# Mutating a minibinder against a PTS EIIA type-4 domain-containing protein

The target is a PTS EIIA type-4 domain-containing protein from Bacillota.

Target sequence: MIGLIVTGHANFGSGMTSSVNLIAGEQEAYRYVDFLPTYGTEELTEEIAKAMDELKDCEGIIIFTDLMGGSPFNVAASLGHGKENVRIVAGTNLPMLVEIVMSRKFMDDLDGLVESVLETGKEQVTKYEFKQVVQEESEDGI

Starting binder sequence: SDAALARRVRAVNARLSRPERRRLDRILIRAVRLWRRLRVLAVGGPGLSDEEKERLREKADRVVAARTDYFESPEPSIDALEAALEELEAQ

The predicted pose of the binder on its target:
Amino acid sequence: MIGLIVTGHANFGSGMTSSVNLIAGEQEAYRYVDFLPTYGTEELTEEIAKAMDELKDCEGIIIFTDLMGGSPFNVAASLGHGKENVRIVAGTNLPMLVEIVMSRKFMDDLDGLVESVLETGKEQVTKYEFKQVVQEESEDGI
Amino acid sequence: SDAALARRVRAVNARLSRPERRRLDRILIRAVRLWRRLRVLAVGGPGLSDEEKERLREKADRVVAARTDYFESPEPSIDALEAALEELEAQ
């Protein structure tokens, strides 16, 4: 199984996790780390490293971060440097996390998993398109 | 259990050629994306009754079951899995 770490500014980690739990249920091999306003880089590094150690029996680890170039992203990249089984993702949104918690259970291609969630993350960023209202009631739902 | 399923998944995948694994992975991703859409709608889809939301949850469960049935089959068939997914997509 591929382990997951979700980390970002303030309550990004815990907040995203609460939504994942609602949609997909509670997940094994899944950790989050909040970069709280009171944290320095040292505390953040310790917490992410602890999460990685707790997942050391996983076949790989994907670390999801909120902002490219932010401290969670930079710390994750530093901790993952030189590790063939670690990947770091930035710009994380909820559709990406909902996909990965399921796809990781049957896919062992770490790069394939990452590319698939990046595609989903980009595709799900969209806007509502207003349409003319049909005068008849719809008989079917989804 | 998740551990028993994980062992079975590894055993089934080890028997596949690289082209077959790539095909299986595409079908599994398609299934996960259908499942995600159904779960999101079931949580808060606009204008849906509680009964309609329950039907969506049940359909999402059937998508998961199709995957589990594939991996736990004594003779896993990618064609059979794809056909099951296509049937669910058509509903």

All structures and binding outcomes here are computed predictions, not laboratory measurements.

## Mutant 1: Arg21 to Pro, Arg33 to Gln, Leu41 to Phe

In binder helix 2, Arg21 pairs with target Asp108 and Leu41 touches target Ile142. Arg33 forms salt bridges with target Glu99 and Glu119 and hydrogen bonds with Ser116 and Thr120. Will these mutations let the binder engage the target more strongly?

Prediction: No, far less strongly. No reliable binding position emerges. Lost charge pairing and a proline within the helix are both plausible causes.

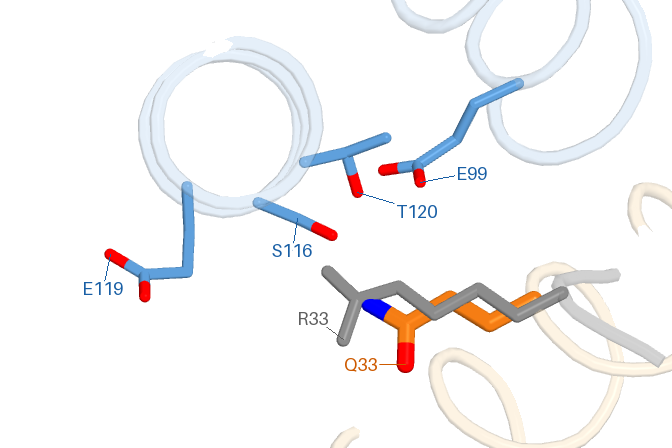
Arg33 to Gln, with the old side chain gray, the new one orange, and target Glu99, Ser116, Glu119 and Thr120 blue. Dashes in these pictures mark polar contacts in a single prediction; only those that persist from model to model count as bonds in the text.

## Mutant 2: Arg21 to Lys, Asp25 to Tyr, Arg36 to Leu

Along helix 2, Arg21 pairs with target Asp108, Asp25 touches target Met107, and Arg36 lies against target Val98 and Gln124. Does this mutant hold the target more firmly than the starting design?

Prediction: No, less firmly. Tyr25 gains a hydrogen bond to target Asp108, but Lys21 only grazes that residue and Leu36 keeps only target Val98. The losses seem to outweigh the gain.

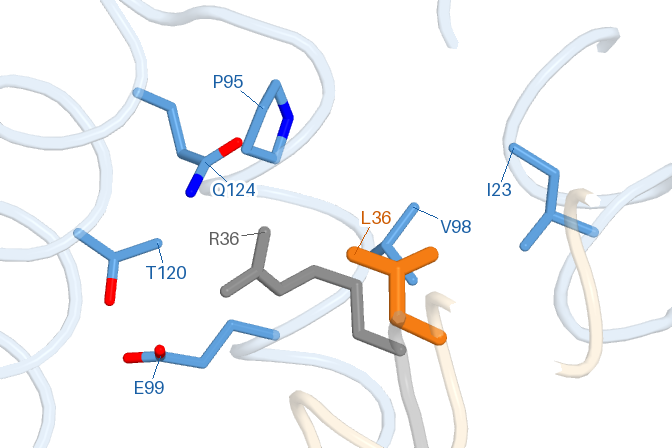
Arg36 to Leu, near target Val98, Glu99 and Gln124.

## Mutant 3: Arg18 to Pro, Ala66 to Met

Neither Arg18 in binder helix 2 nor Ala66 in helix 3 consistently touches the target. Do these mutations help or hurt?

Prediction: They help, and this becomes the working design. The new residues make no lasting target contact either, so contacts do not explain the gain.

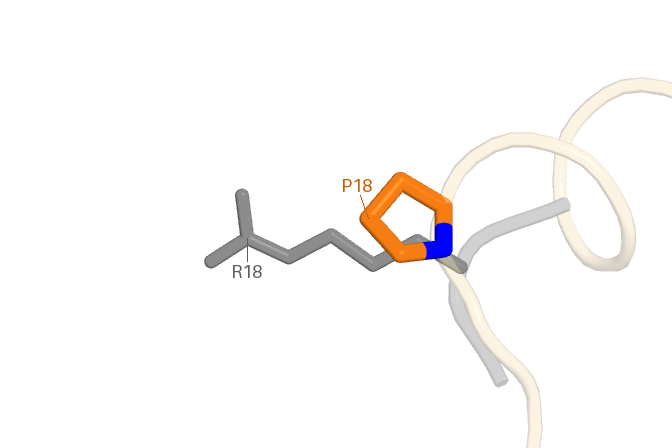
Arg18 to Pro, with no target residue close enough to draw.

## Mutant 4: Arg36 to Met, Ala90 to Arg

Arg36 touches target Val98 and Gln124 and now also pairs with Glu99. Binder Ala90, in helix 4, has no regular partner. Will this mutant engage the target more strongly?

Prediction: No, about as strongly, so neither mutation is kept. Met36 rests against target Pro95 and Val98, suggesting that a long, flexible side chain can serve here without a charge.

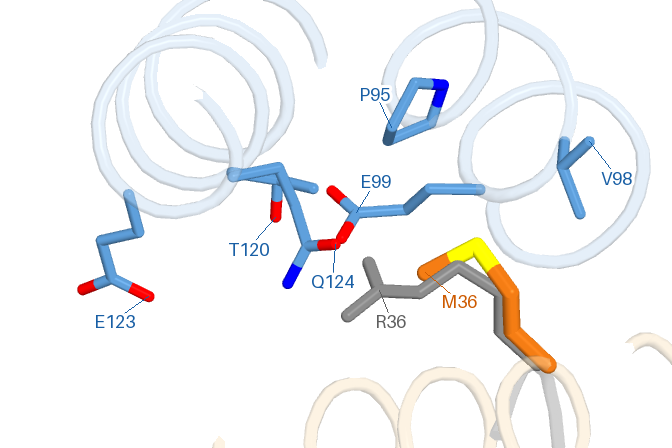
Arg36 to Met, near target Pro95, Val98 and Glu99.

## Mutant 5: Ile29 to Val, Arg39 to Glu, Phe71 to Ile

Ile29 touches target Met107 and Ser116, Arg39 hydrogen-bonds to the backbone of target Ile23, and Phe71 in helix 3 meets target Phe106. Would you expect a firmer hold than the working design has?

Prediction: No, a looser one. Val29 keeps only target Met107, and binder Ile71 and Val9 both lose target Phe106. Glu39 cannot donate arginine's hydrogen bond, which may contribute.

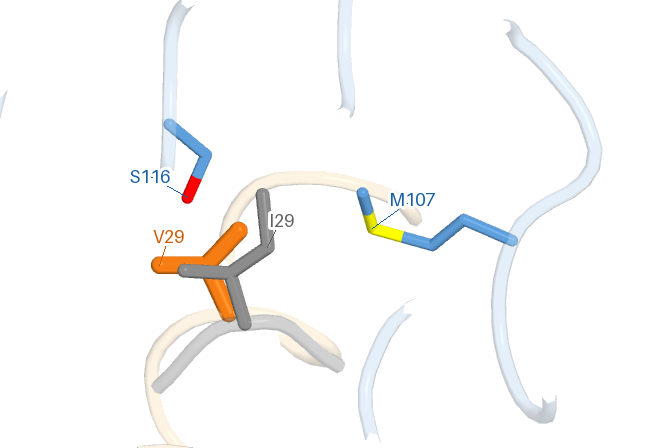
Ile29 to Val, near target Met107 and Ser116.

## Mutant 6: Val9 to Glu, Val32 to His, Arg33 to Ser

Val9 in helix 1 touches target Phe106, while Val32 nestles among target Glu99, Met102, Ser103 and Phe106. Arg33 bridges target Glu99 and Glu119. Do the replacements help or hurt?

Prediction: They hurt badly, leaving the binder's placement uncertain. Polar groups probably suit the greasy patch poorly, and serine lacks arginine's reach and charge.

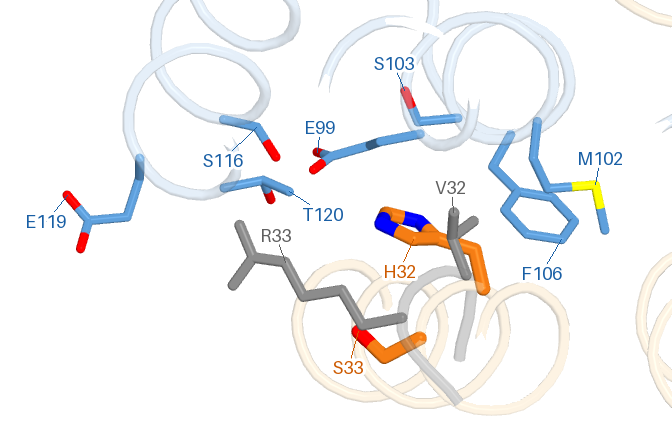
Val32 to His and Arg33 to Ser, near target Glu99, Met102, Phe106 and Glu119.

## Mutant 7: Arg21 to Glu, Arg33 to Leu, Phe71 to Trp

Both binder arginines pair with acidic target residues, and Phe71 leans on target Phe106. Will these mutations strengthen engagement?

Prediction: No, they weaken it greatly, and no dependable complex emerges. Leu33 cannot form salt bridges and Glu21 may repel target Asp108, though no single effect is isolated.

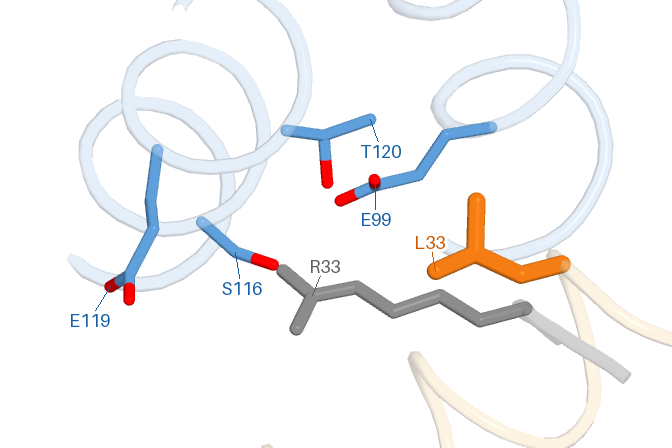
Arg33 to Leu, near target Glu99, Ser116, Glu119 and Thr120.

## Mutant 8: Arg21 to Gln, Leu28 to Ala, Arg36 to Gln

Arg21 and Arg36 pair with target Asp108 and Glu99, respectively. Between them, Leu28 touches target Phe106. Is the target held more firmly after these mutations?

Prediction: No, far less firmly. Gln21 and Ala28 lose contact, Gln36 keeps only target Val98, and binder Arg33 shifts from target Ser116 and Glu119 to Glu123. Helix 2 may sit differently with less support.

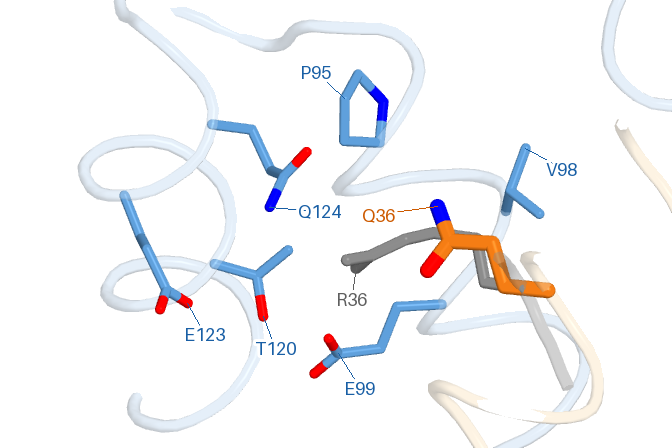
Arg36 to Gln, near target Val98, Glu99 and Glu123.

## Mutant 9: Arg10 to Lys, Arg36 to Asn

Arg10 in helix 1 brushes target Glu59 and Asp108, while Arg36 reaches target Val98, Glu99 and Gln124. Does this pair of mutations help or hurt?

Prediction: It hurts. Lys10 gains a salt bridge with target Glu59, but Asn36 retains only target Val98, which binder Trp35 no longer touches. Asparagine is probably too short.

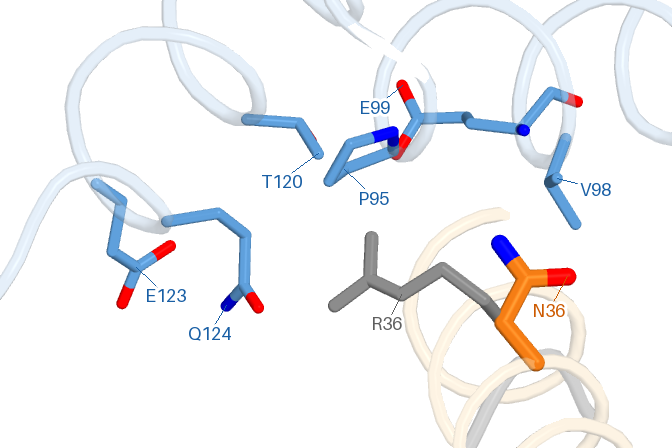
Arg36 to Asn, near target Val98, Glu99 and Gln124.

## Mutant 10: Asp25 to Gln, Leu28 to Pro, Ile29 to Val

Asp25 and Ile29 rest on target Met107, and Leu28 on target Phe106. Will changing this stretch of helix 2 let the binder engage more strongly?

Prediction: No, far less strongly. Gln25 and Pro28 lose their partners, and Val29 only skims target Ser116. Proline lacks a backbone hydrogen-bond donor and likely distorts the middle of the helix.

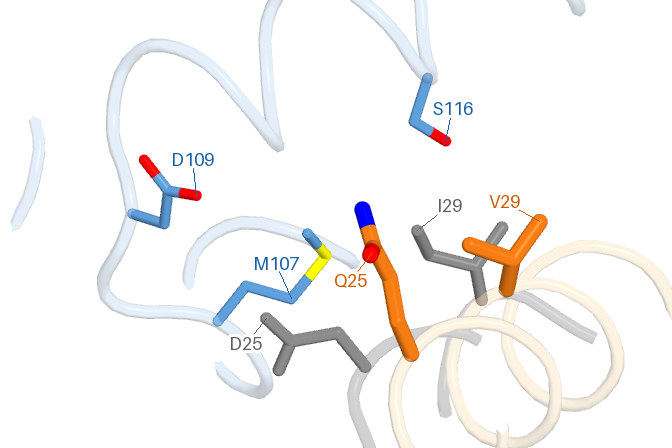
Ile29 to Val and Asp25 to Gln, near target Met107, Asp109 and Ser116.

## Mutant 11: Ala6 to Asn, Ile29 to Thr, Ala65 to Gln

Ile29 touches target Met107 and Ser116, whereas the alanines, in binder helices 1 and 3, make no lasting contact. Do you expect a firmer hold?

Prediction: Yes, firmer, and all three mutations join the working design. Thr29 only grazes the old partners, and Asn6 and Gln65 gain none. Binder Arg67 adds a hydrogen bond to the backbone of target Phe106, but binder Val9 and Phe71 lose that residue and Arg36 loses its salt bridge. These mixed changes leave the gain unexplained.

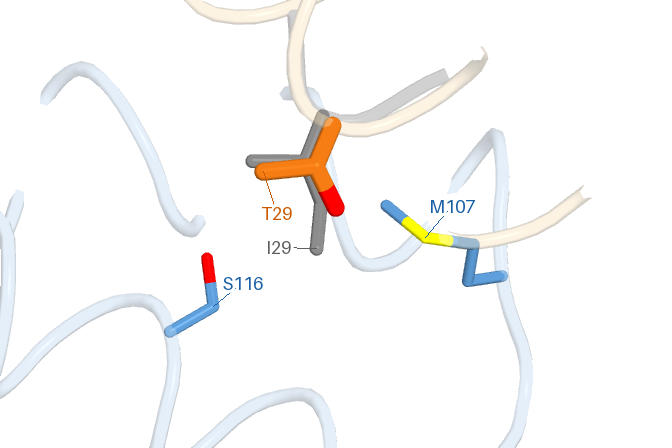
Ile29 to Thr, near target Met107 and Ser116.

## Mutant 12: Asp2 to Asn, Arg10 to Lys, Arg55 to Gln

These residues, in binder helices 1 and 3, currently have no consistent target partners. Do the mutations help or hurt?

Prediction: Neither, and the working design stands. Lys10 merely brushes target Glu59, so the interface seems little altered.

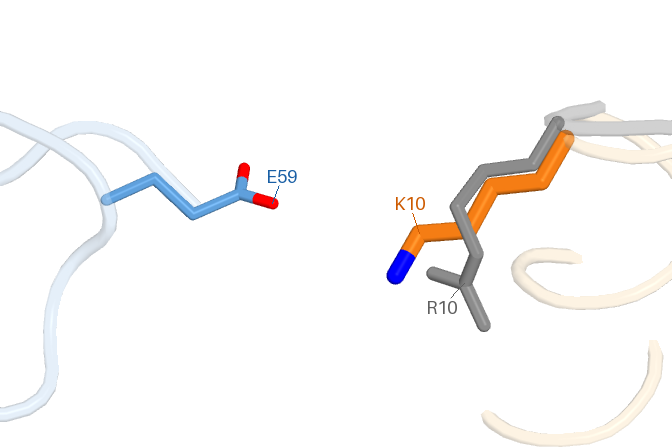
Arg10 to Lys, near target Glu59.

## Mutant 13: Leu28 to Phe, Arg36 to Gln

Leu28 lies against target Phe106 and Met107, and Arg36 against target Val98. Will this mutant engage more strongly?

Prediction: No, less strongly. Both positions keep their partners, and Gln36 adds a hydrogen bond to the backbone of target Pro95. Contacts do not explain the decline, though it fits a preference for length at binder position 36.

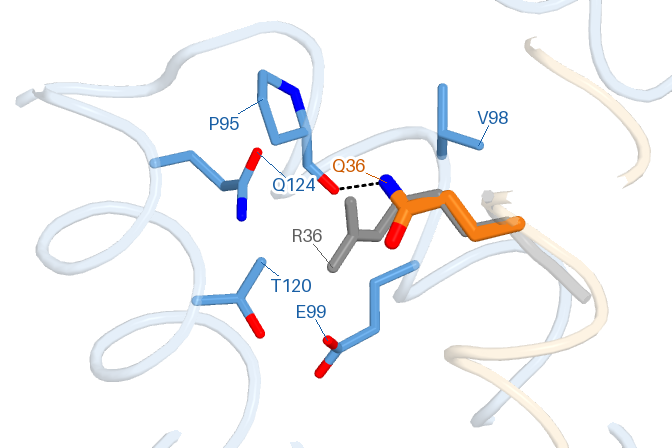
Arg36 to Gln, near target Pro95 and Val98.

## Mutant 14: Asp2 to Asn, Arg55 to Gln, Arg67 to Met

Arg67 in helix 3 touches target Phe106 and hydrogen-bonds to the target backbone at Lys105 and Phe106. Binder Asp2 and Arg55 lack regular partners. Does this combination leave the target bound more firmly?

Prediction: Yes, more firmly, and it becomes the working design. Met67 settles against target Met102 and Phe106, binder Leu5 and Val9 join it around Phe106, and Asn2 hydrogen-bonds to target Glu28. The other two mutations also appear in the neutral Mutant 12, so methionine's nonpolar packing is the likeliest cause.

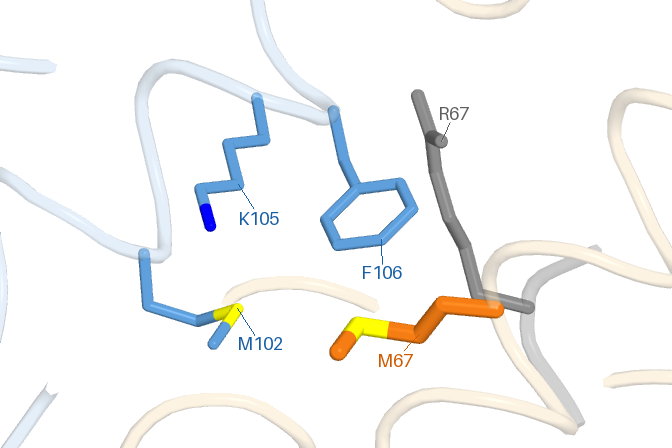
Arg67 to Met, near target Met102, Lys105 and Phe106.

## Mutant 15: Val32 to Tyr, Val64 to Ser

Val32 fits against target Glu99, Met102 and Ser103, and Val64 in helix 3 also touches target Met102. Does replacing them help or hurt?

Prediction: It hurts greatly. Tyr32 reaches target Phe106 and Met107, which binder Leu28 loses, and Ser64 makes only faint contact. The ring may crowd the interface while serine removes nonpolar cover.

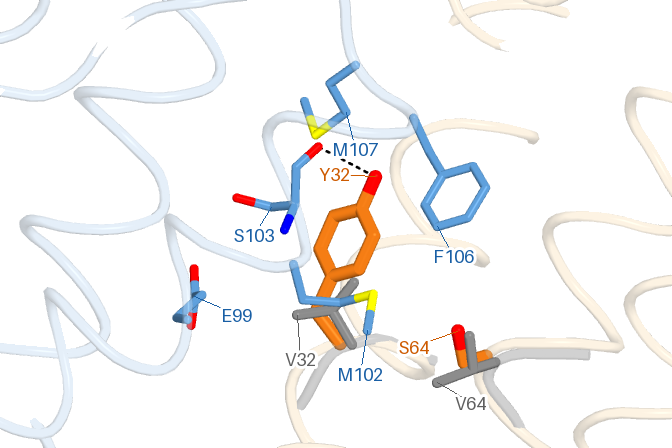
Val32 to Tyr and Val64 to Ser, near target Met102, Phe106 and Met107.

## Mutant 16: Arg10 to Lys, Arg26 to Ala, Asp50 to Pro

Arg10 now pairs with target Glu59, while binder Arg26 and Asp50 make no lasting contact. Will these mutations strengthen engagement?

Prediction: No, it stays about the same, and none is kept. Lys10 bridges target Glu59 and Asp108, suggesting that either positive side chain serves.

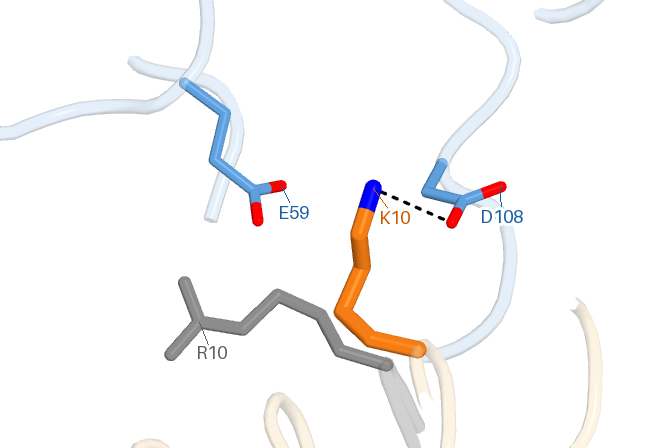
Arg10 to Lys, near target Glu59 and Asp108.

## Mutant 17: Arg33 to Tyr, Arg39 to Glu, Phe71 to Arg

Arg33 bonds with target Glu99, Ser116, Glu119 and Thr120, and Arg39 with the backbone of target Ile23. Phe71 touches target Phe106. Would you expect this mutant to hold more firmly?

Prediction: No, far less firmly. Arg71 gains a hydrogen bond to the backbone of target Lys105, but Tyr33 and Glu39 make only glancing contacts. Losing the original arginines' polar bonds probably dominates.

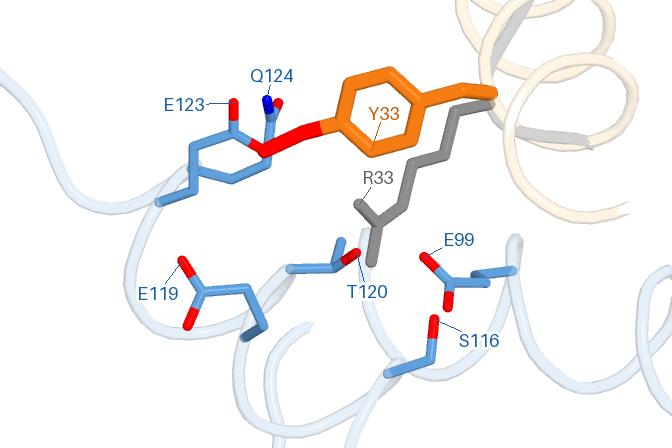
Arg33 to Tyr, near target Glu99, Glu119 and Thr120.

## Mutant 18: Asn2 to Asp, Asn6 to Arg, Arg10 to Lys

In helix 1, Asn2 hydrogen-bonds to target Glu28, Asn6 touches target Met1, and Arg10 pairs with target Glu59. Do these mutations help or hurt?

Prediction: Neither, so the working design stays. Arg6 and Lys10 keep those partners, while Asp2 puts a like charge near target Glu28. This region appears tolerant.

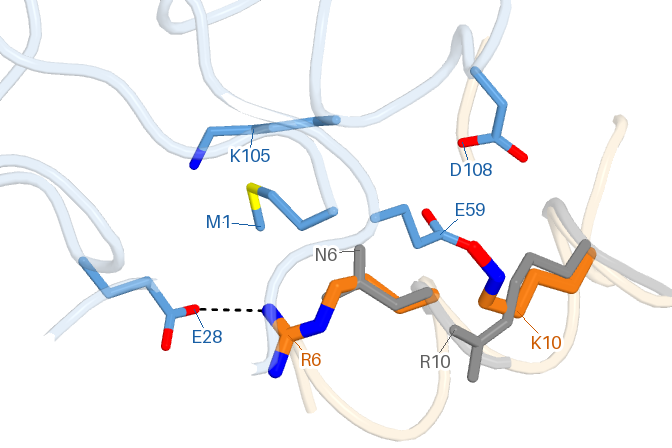
Asn6 to Arg and Arg10 to Lys, near target Met1, Glu28 and Glu59.

## Mutant 19: Val9 to Leu, Arg36 to Leu, Arg39 to Tyr

Val9 touches target Phe106, Arg36 spans target Pro95, Val98 and Gln124, and Arg39 bonds to the backbone of target Ile23. Will this mutant engage more strongly?

Prediction: No, far less strongly. Tyr39 preserves the backbone bond, but Leu36 keeps only target Val98. Leu9 spreads onto target Met107 and Asp108, while binder Leu5 loses target Phe106. Shorter reach at position 36 and crowding by Leu9 may both contribute.

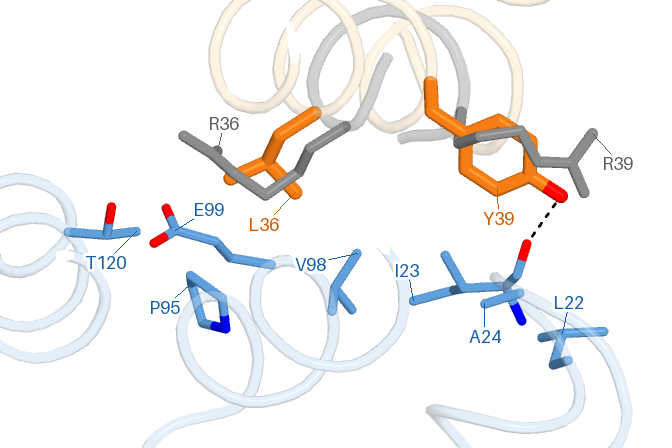
Arg36 to Leu and Arg39 to Tyr, near target Ile23, Pro95 and Val98.

## The final design

Mutant 14 is the best overall, with a confidently modelled interface and far better predicted binding than the start. It carries Asp2 to Asn, Ala6 to Asn, Arg18 to Pro, Ile29 to Thr, Arg55 to Gln, Ala65 to Gln, Ala66 to Met and Arg67 to Met.

Final binder sequence: SNAALNRRVRAVNARLSPPERRRLDRILTRAVRLWRRLRVLAVGGPGLSDEEKEQLREKADRVVQMMTDYFESPEPSIDALEAALEELEAQ

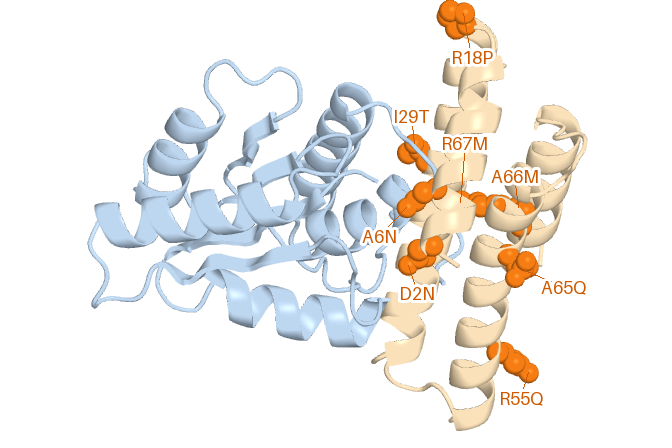
The final complex, with the target pale blue, the binder pale orange, and side chains that differ from the start as orange spheres.

## What this target wants from a binder

The predictions favor arginine at binder position 33, facing target Glu99, Ser116, Glu119 and Thr120. Every mutant replacing it fares far worse, although each carries other mutations too. Position 36 appears to need a long side chain, arginine or methionine, across target Pro95 and Val98, and position 39 a hydrogen-bond donor for the backbone of target Ile23.

Around target Met102, Phe106 and Met107, the predictions favor fitted nonpolar side chains: binder Leu5, Val9, Leu28, Val32, Val64, Met67 and Phe71. Binder positions 2, 6 and 10 allow more variety.

They disfavor combinations that place proline in the middle of helix 2, enlarge Val32, shorten position 36 or make position 39 acidic.